Nanobody variants against an Aeromicrobium DUF3168 protein

The target was a DUF3168 domain-containing protein from Aeromicrobium: MTSLVAAVDFMIADLKELEYDGQPLRVTPRLEDVQPPCVWVALESIDHLSAVGEMTLRLFLIAPAMDEYRALKVLGPLLDQVLTVVSPTEATTVVGISPTNQLRDLAALRVTTTVVT

The starting binder was this nanobody, numbered sequentially along its chain: QVQLQESGGGLVQPGGSLRLSCAASGFTFSDAVMRWYRQAPGEEREFVAFISIDGSSTNYADSVKGRFTISRDNGKNTLYLQMNSLKPEDTAVYFCVARDKNYVDSWGQGTQVTVSS

All structures and effects on binding described here were predicted by computer, not measured.

The first variant changed Y to G at position 103, in the binder's CDR3. The starting design, which served as the reference, had no reliable placement on the target, so no partners could be assigned to Y103. The change probably impaired binding. The variant could not be placed either, leaving no contacts to explain the cost of removing the ring.

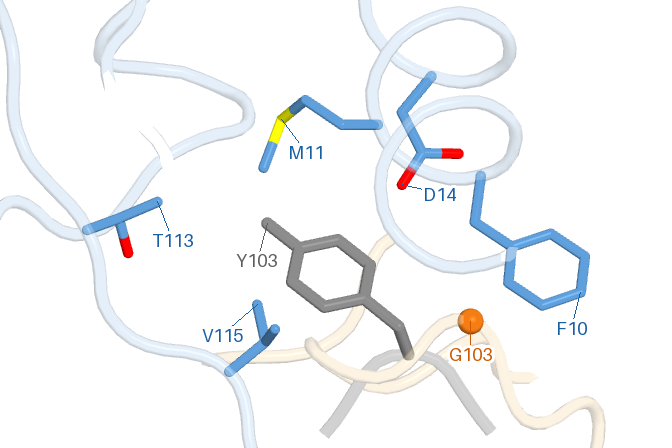
Y to G at position 103 near target F10, M11, D14 and V115, with the old side chain in gray, the new in orange and target residues in blue. Here and below, any dashes link polar atoms that lie close in one sampled model; a bond that most other predictions lack is treated as absent in the text.

Following a change of S to T at position 52, a CDR2 site with no assignable contacts, the modelled complex was less stable. Threonine keeps the hydroxyl and adds a methyl group, but the binding mode remained too uncertain to say why that mattered.

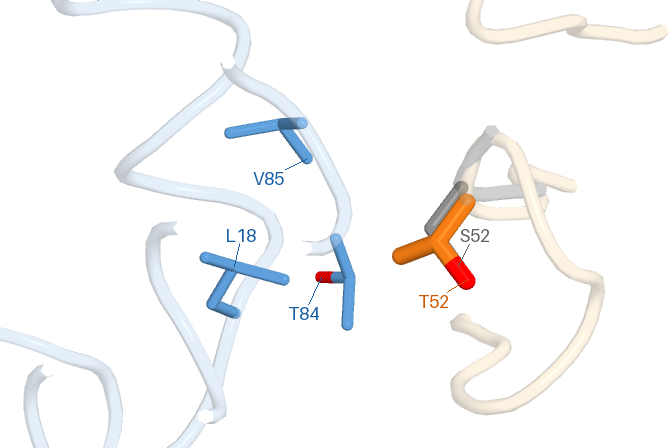
S to T at position 52, with target L18, T84 and V85.

Changing F to L at position 50, another CDR2 residue without known partners, was a predicted loss for binding. A smaller, branched side chain replaced the flat ring, and again no dependable interface emerged to account for the result.

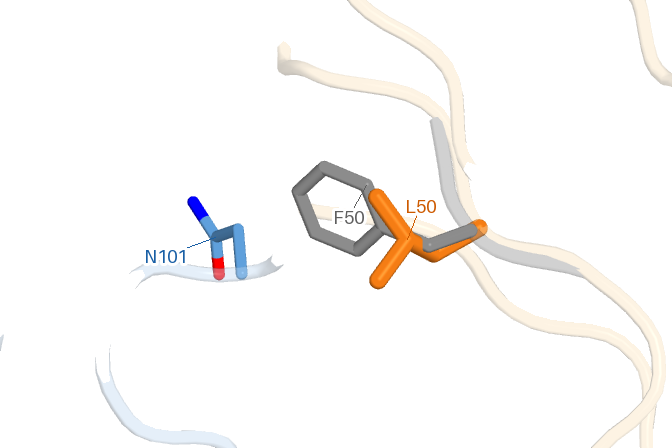
F to L at position 50, superimposed, with target N101.

Next came R to Q at position 99, in CDR3, where contacts were likewise undefined. Relative to the reference, computed affinity was lowered. The change removed a positive charge, though the unresolved placement left its role unclear.

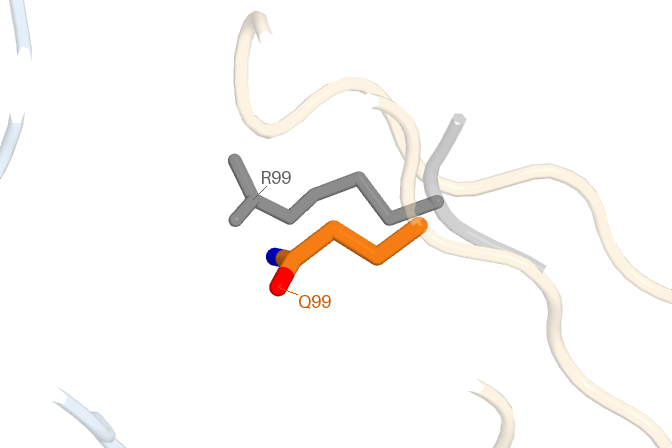
R to Q at position 99, superimposed, with no target residue close enough to draw.

Another variant changed S to A at position 57, a CDR2 serine with no established partner. Modelling suggested that the binder gained affinity. It now settled into a definite position, with A57 just grazing target L18 and T84. A methyl group may suit that partly nonpolar spot better than a hydroxyl, although such light contact hardly explained the gain. This variant became the reference.

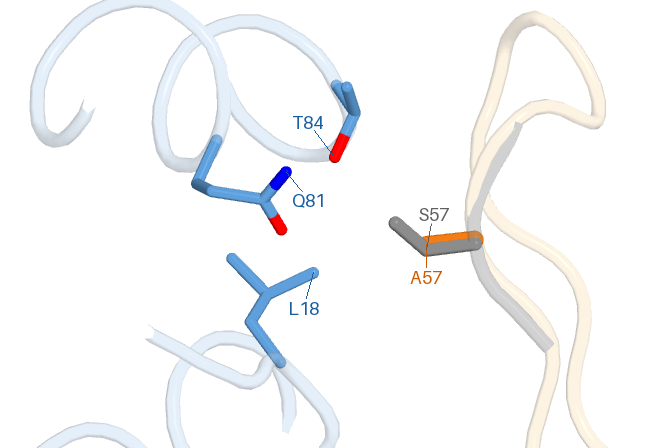
S to A at position 57, with target L18, Q81 and T84.

In that reference, the CDR2 residue I53 rested against target T84 and shared a main-chain hydrogen bond with it. Carrying I to D at position 53, the binder was expected to attach far less firmly. Its placement became uncertain again. A short, negatively charged side chain may have been poorly accommodated so close to the target's backbone.

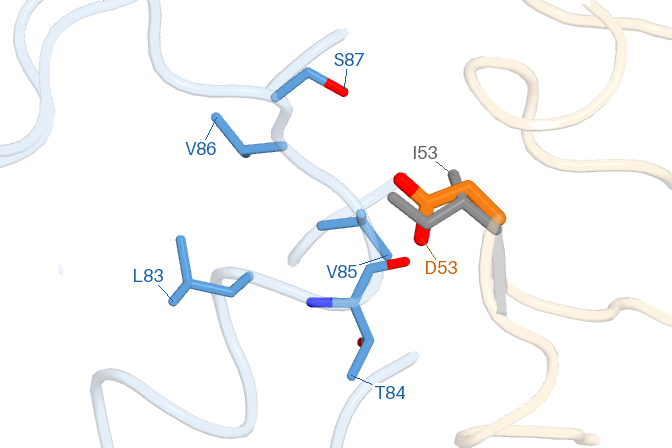
I to D at position 53, superimposed, with target L83 through S87.

R35, in the binder's CDR1, formed salt bridges with target D14 and E17. Changing R to T at position 35 probably impaired binding severely. No trustworthy interface remained, plausibly because threonine has neither the charge nor the reach to engage those two acids.

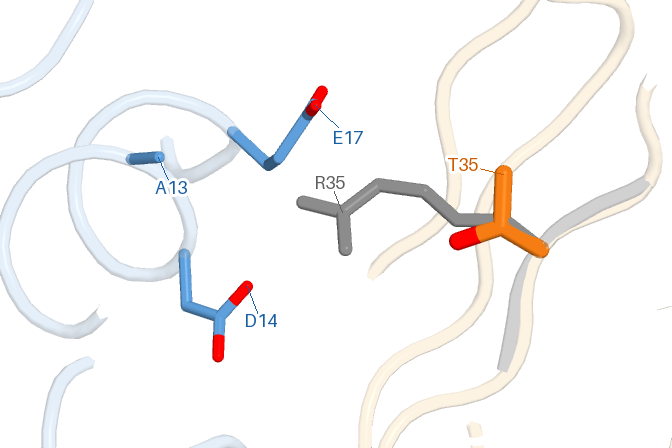
R to T at position 35, superimposed, with target A13, D14 and E17.

The same salt-bridging residue was then changed from R to K at position 35. The predicted complex was much less stable and had no settled geometry. Since lysine is also positive, charge alone seemed insufficient. Arginine's broad guanidinium group can donate hydrogen bonds to two carboxylates at once, an arrangement that lysine matches poorly and threonine cannot supply.

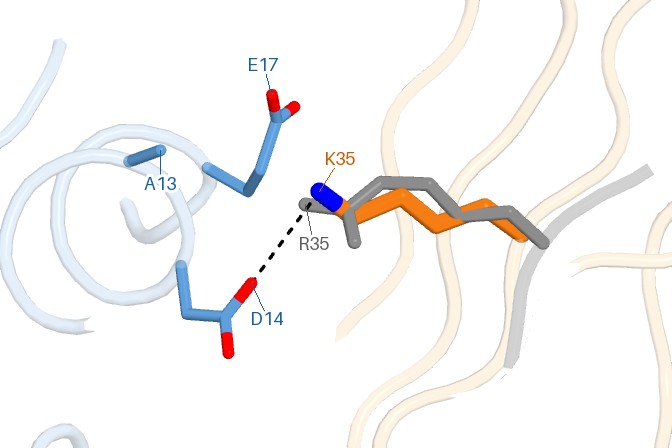
R to K at position 35, with target A13, D14 and E17.

The binder's S52 now lay against target T84. Changing S to M at position 52 was a large predicted loss for binding. The variant had no clear site on the target, suggesting that even a flexible side chain of this length could not fit where serine sat.

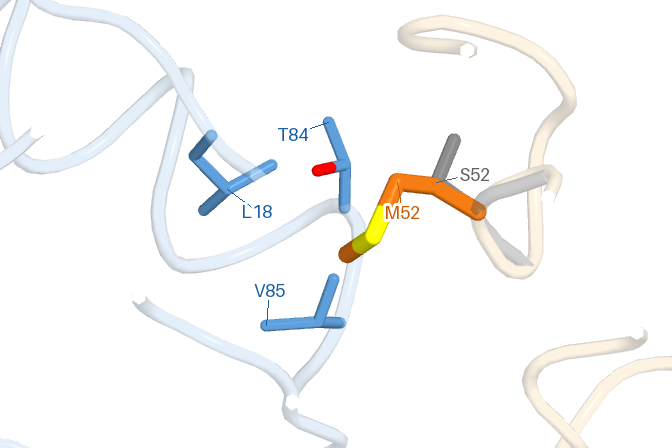
S to M at position 52, superimposed, with target L18, T84 and V85.

The next change was I to P at position 53, the residue that met target T84 through both packing and a backbone hydrogen bond. Computed affinity fell sharply, and no contacts could be trusted. Proline restricts the main chain and lacks an amide hydrogen, either of which could have disrupted the pairing with T84.

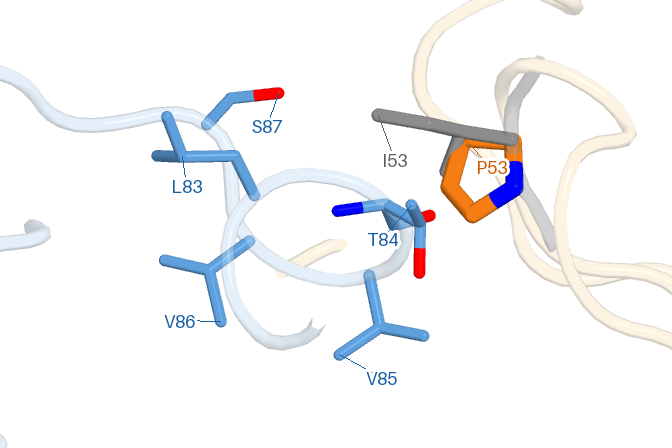
I to P at position 53, superimposed, with target L83 through S87.

S56, in CDR2, only brushed target T84. Modelling suggested that, upon changing S to Y at position 56, the binder gained a great deal of affinity. Y56 itself made no consistent contact with the target, but the binder's nearby D54 began to pack against T84. The benefit may have been indirect, through the shape of the loop, since the tyrosine's own contacts did not explain it. This variant, carrying Y56 and A57, became the reference.

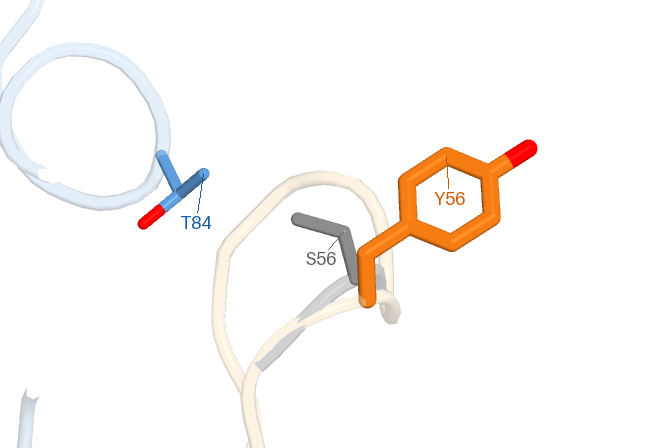
S to Y at position 56, with target T84.

N59, at the end of CDR2, hydrogen-bonded to target E17. With N to Y at position 59, the binder was expected to hold the target much less firmly. It could no longer be positioned with confidence. The bulky ring would put its hydroxyl well beyond the old amide, likely sacrificing the bond and perhaps crowding E17.

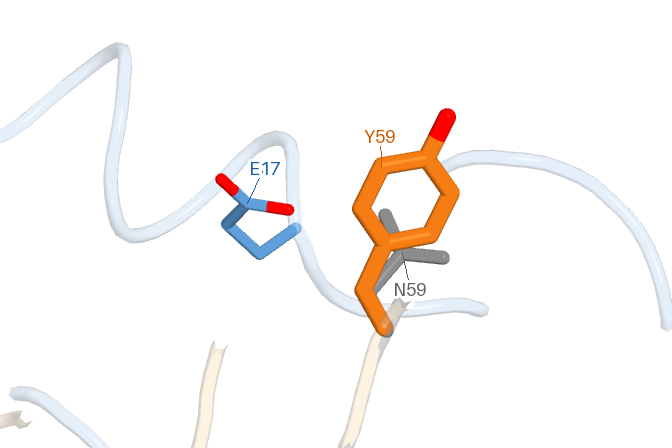
N to Y at position 59, superimposed, with target E17.

Changing S to I at position 52, where the serine still contacted target T84, probably weakened binding greatly. The interface became undefined. Isoleucine, like threonine, branches right beside the backbone, and its failure alongside methionine pointed to limited room.

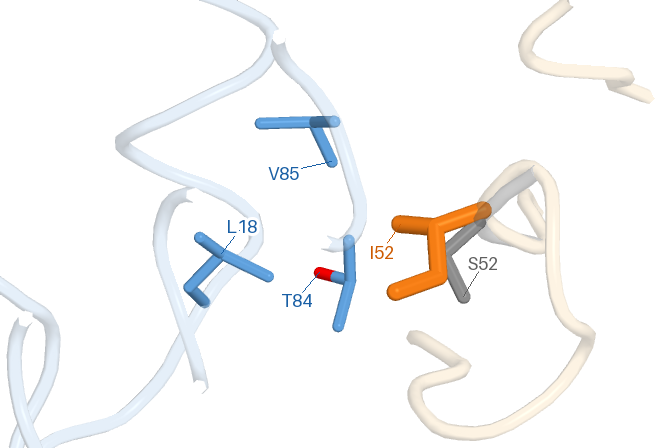
S to I at position 52, superimposed, with target L18, T84 and V85.

Another variant changed I to Q at position 53, replacing the side chain that leaned on target T84 beside the main-chain bond. The modelled complex was far less stable, with no reliable arrangement. Glutamine can still form backbone hydrogen bonds, so the likelier problem was that its neutral amide did not make up for isoleucine's packing.

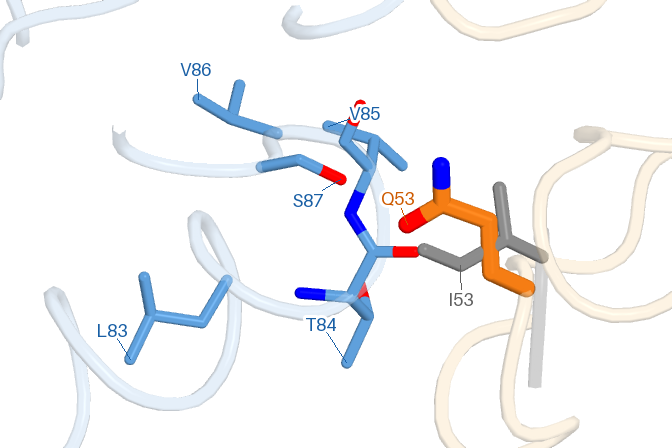
I to Q at position 53, with target L83 through S87.

The binder's R99 lay against target F10 and formed a salt bridge with D14. Changing R to T at position 99 was a major predicted loss for binding, and left the binding mode unresolved. Arginine offers both a long packing surface and a positive tip. Threonine has neither, and the glutamine tried earlier also lacked the charge, consistent with a need to pair with D14.

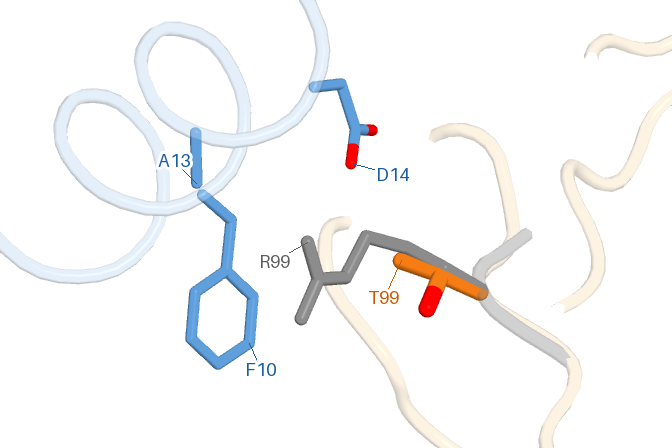
R to T at position 99, superimposed, with target F10, A13 and D14.

Next was F to Y at position 50, whose ring packed against target E17. Relative to the reference, predicted affinity dropped steeply, and no credible interface was found. The added hydroxyl may have clashed or been buried without a partner. Together with the earlier leucine result, this suggested a close fit to phenylalanine's shape.

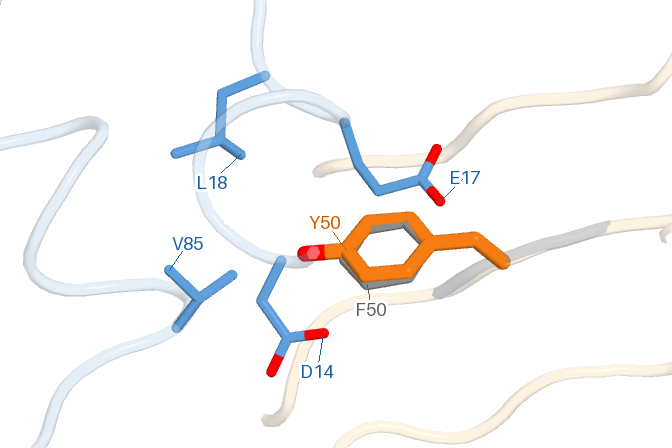
F to Y at position 50, superimposed, with target D14, E17, L18 and V85.

The serine adjoining target T84 was then changed from S to L at position 52. Modelling suggested that the binder lost much of its affinity, along with any definite placement. Every replacement tried here was larger than serine and fared worse, branched or not, making tight space the simplest reading.

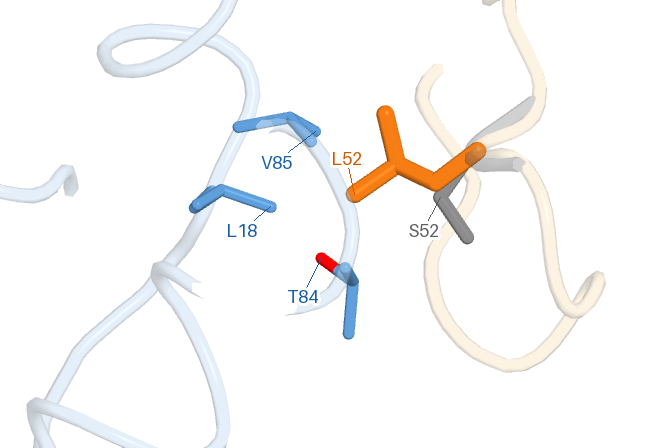
S to L at position 52, superimposed, with target L18, T84 and V85.

A further variant changed I to K at position 53, where isoleucine had its packing contact and backbone bond with target T84. The binder was expected to attach more firmly. K53 kept both interactions, packed against V85 as well, and added hydrogen bonds to S87 and to the backbone of L83 and V86. Lysine's hydrocarbon stem probably stood in for isoleucine, while its positive tip suited the carbonyl oxygens where the target's helix ends. Aspartate, proline and glutamine lacked that combination. The change was kept.

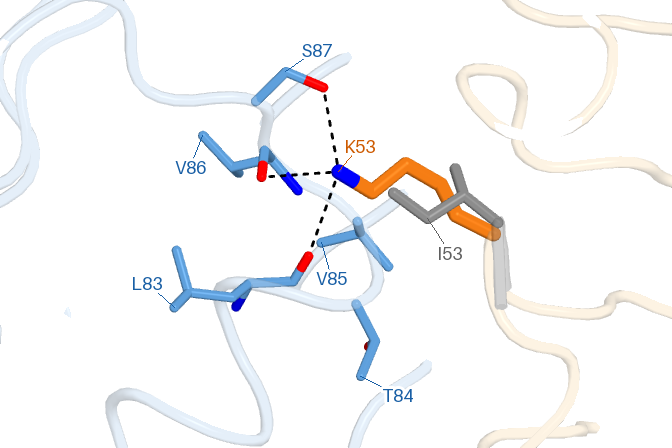
I to K at position 53, with target L83 through S87.

That variant, combining K53, Y56 and A57, was the best overall, with a confidently modelled interface and far stronger predicted binding than the start: QVQLQESGGGLVQPGGSLRLSCAASGFTFSDAVMRWYRQAPGEEREFVAFISKDGYATNYADSVKGRFTISRDNGKNTLYLQMNSLKPEDTAVYFCVARDKNYVDSWGQGTQVTVSS

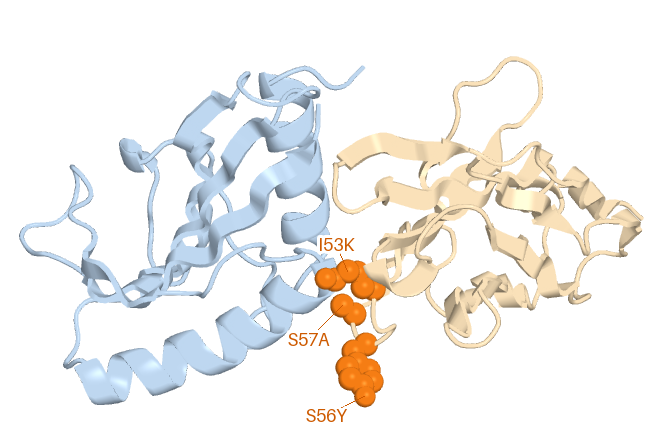
The final complex, with the target in pale blue, the binder in pale orange and side chains that differ from the start as orange spheres.

The predictions favored a binder that engaged three parts of this target. At the acidic pair D14 and E17, they favored R35 bridging both, R99 pairing with D14 and lying against F10, and a compact amide at N59 and a plain aromatic ring at F50 meeting E17. Along target L83 to S87, they favored a small residue at binder position 52 and, at 53, a free backbone with a long, positive side chain, supported by D54 on T84 and V33 on V85. Tyrosine at 56 and alanine at 57 helped despite little direct contact.

The third part was the nonpolar surface of target A7, F10, M11 and V115, covered by the binder's aromatic Y103. Nearby, binder D105 packed on F10, and N102 packed on V116 and hydrogen-bonded to its backbone. V33, D54, N102 and D105 were never varied, so their preferences remained open. The predictions argued against replacing either arginine, even with lysine at 35, and against larger residues at 52, tyrosine at 50 or 59, leucine at 50, glycine at 103, and aspartate, proline or glutamine at 53.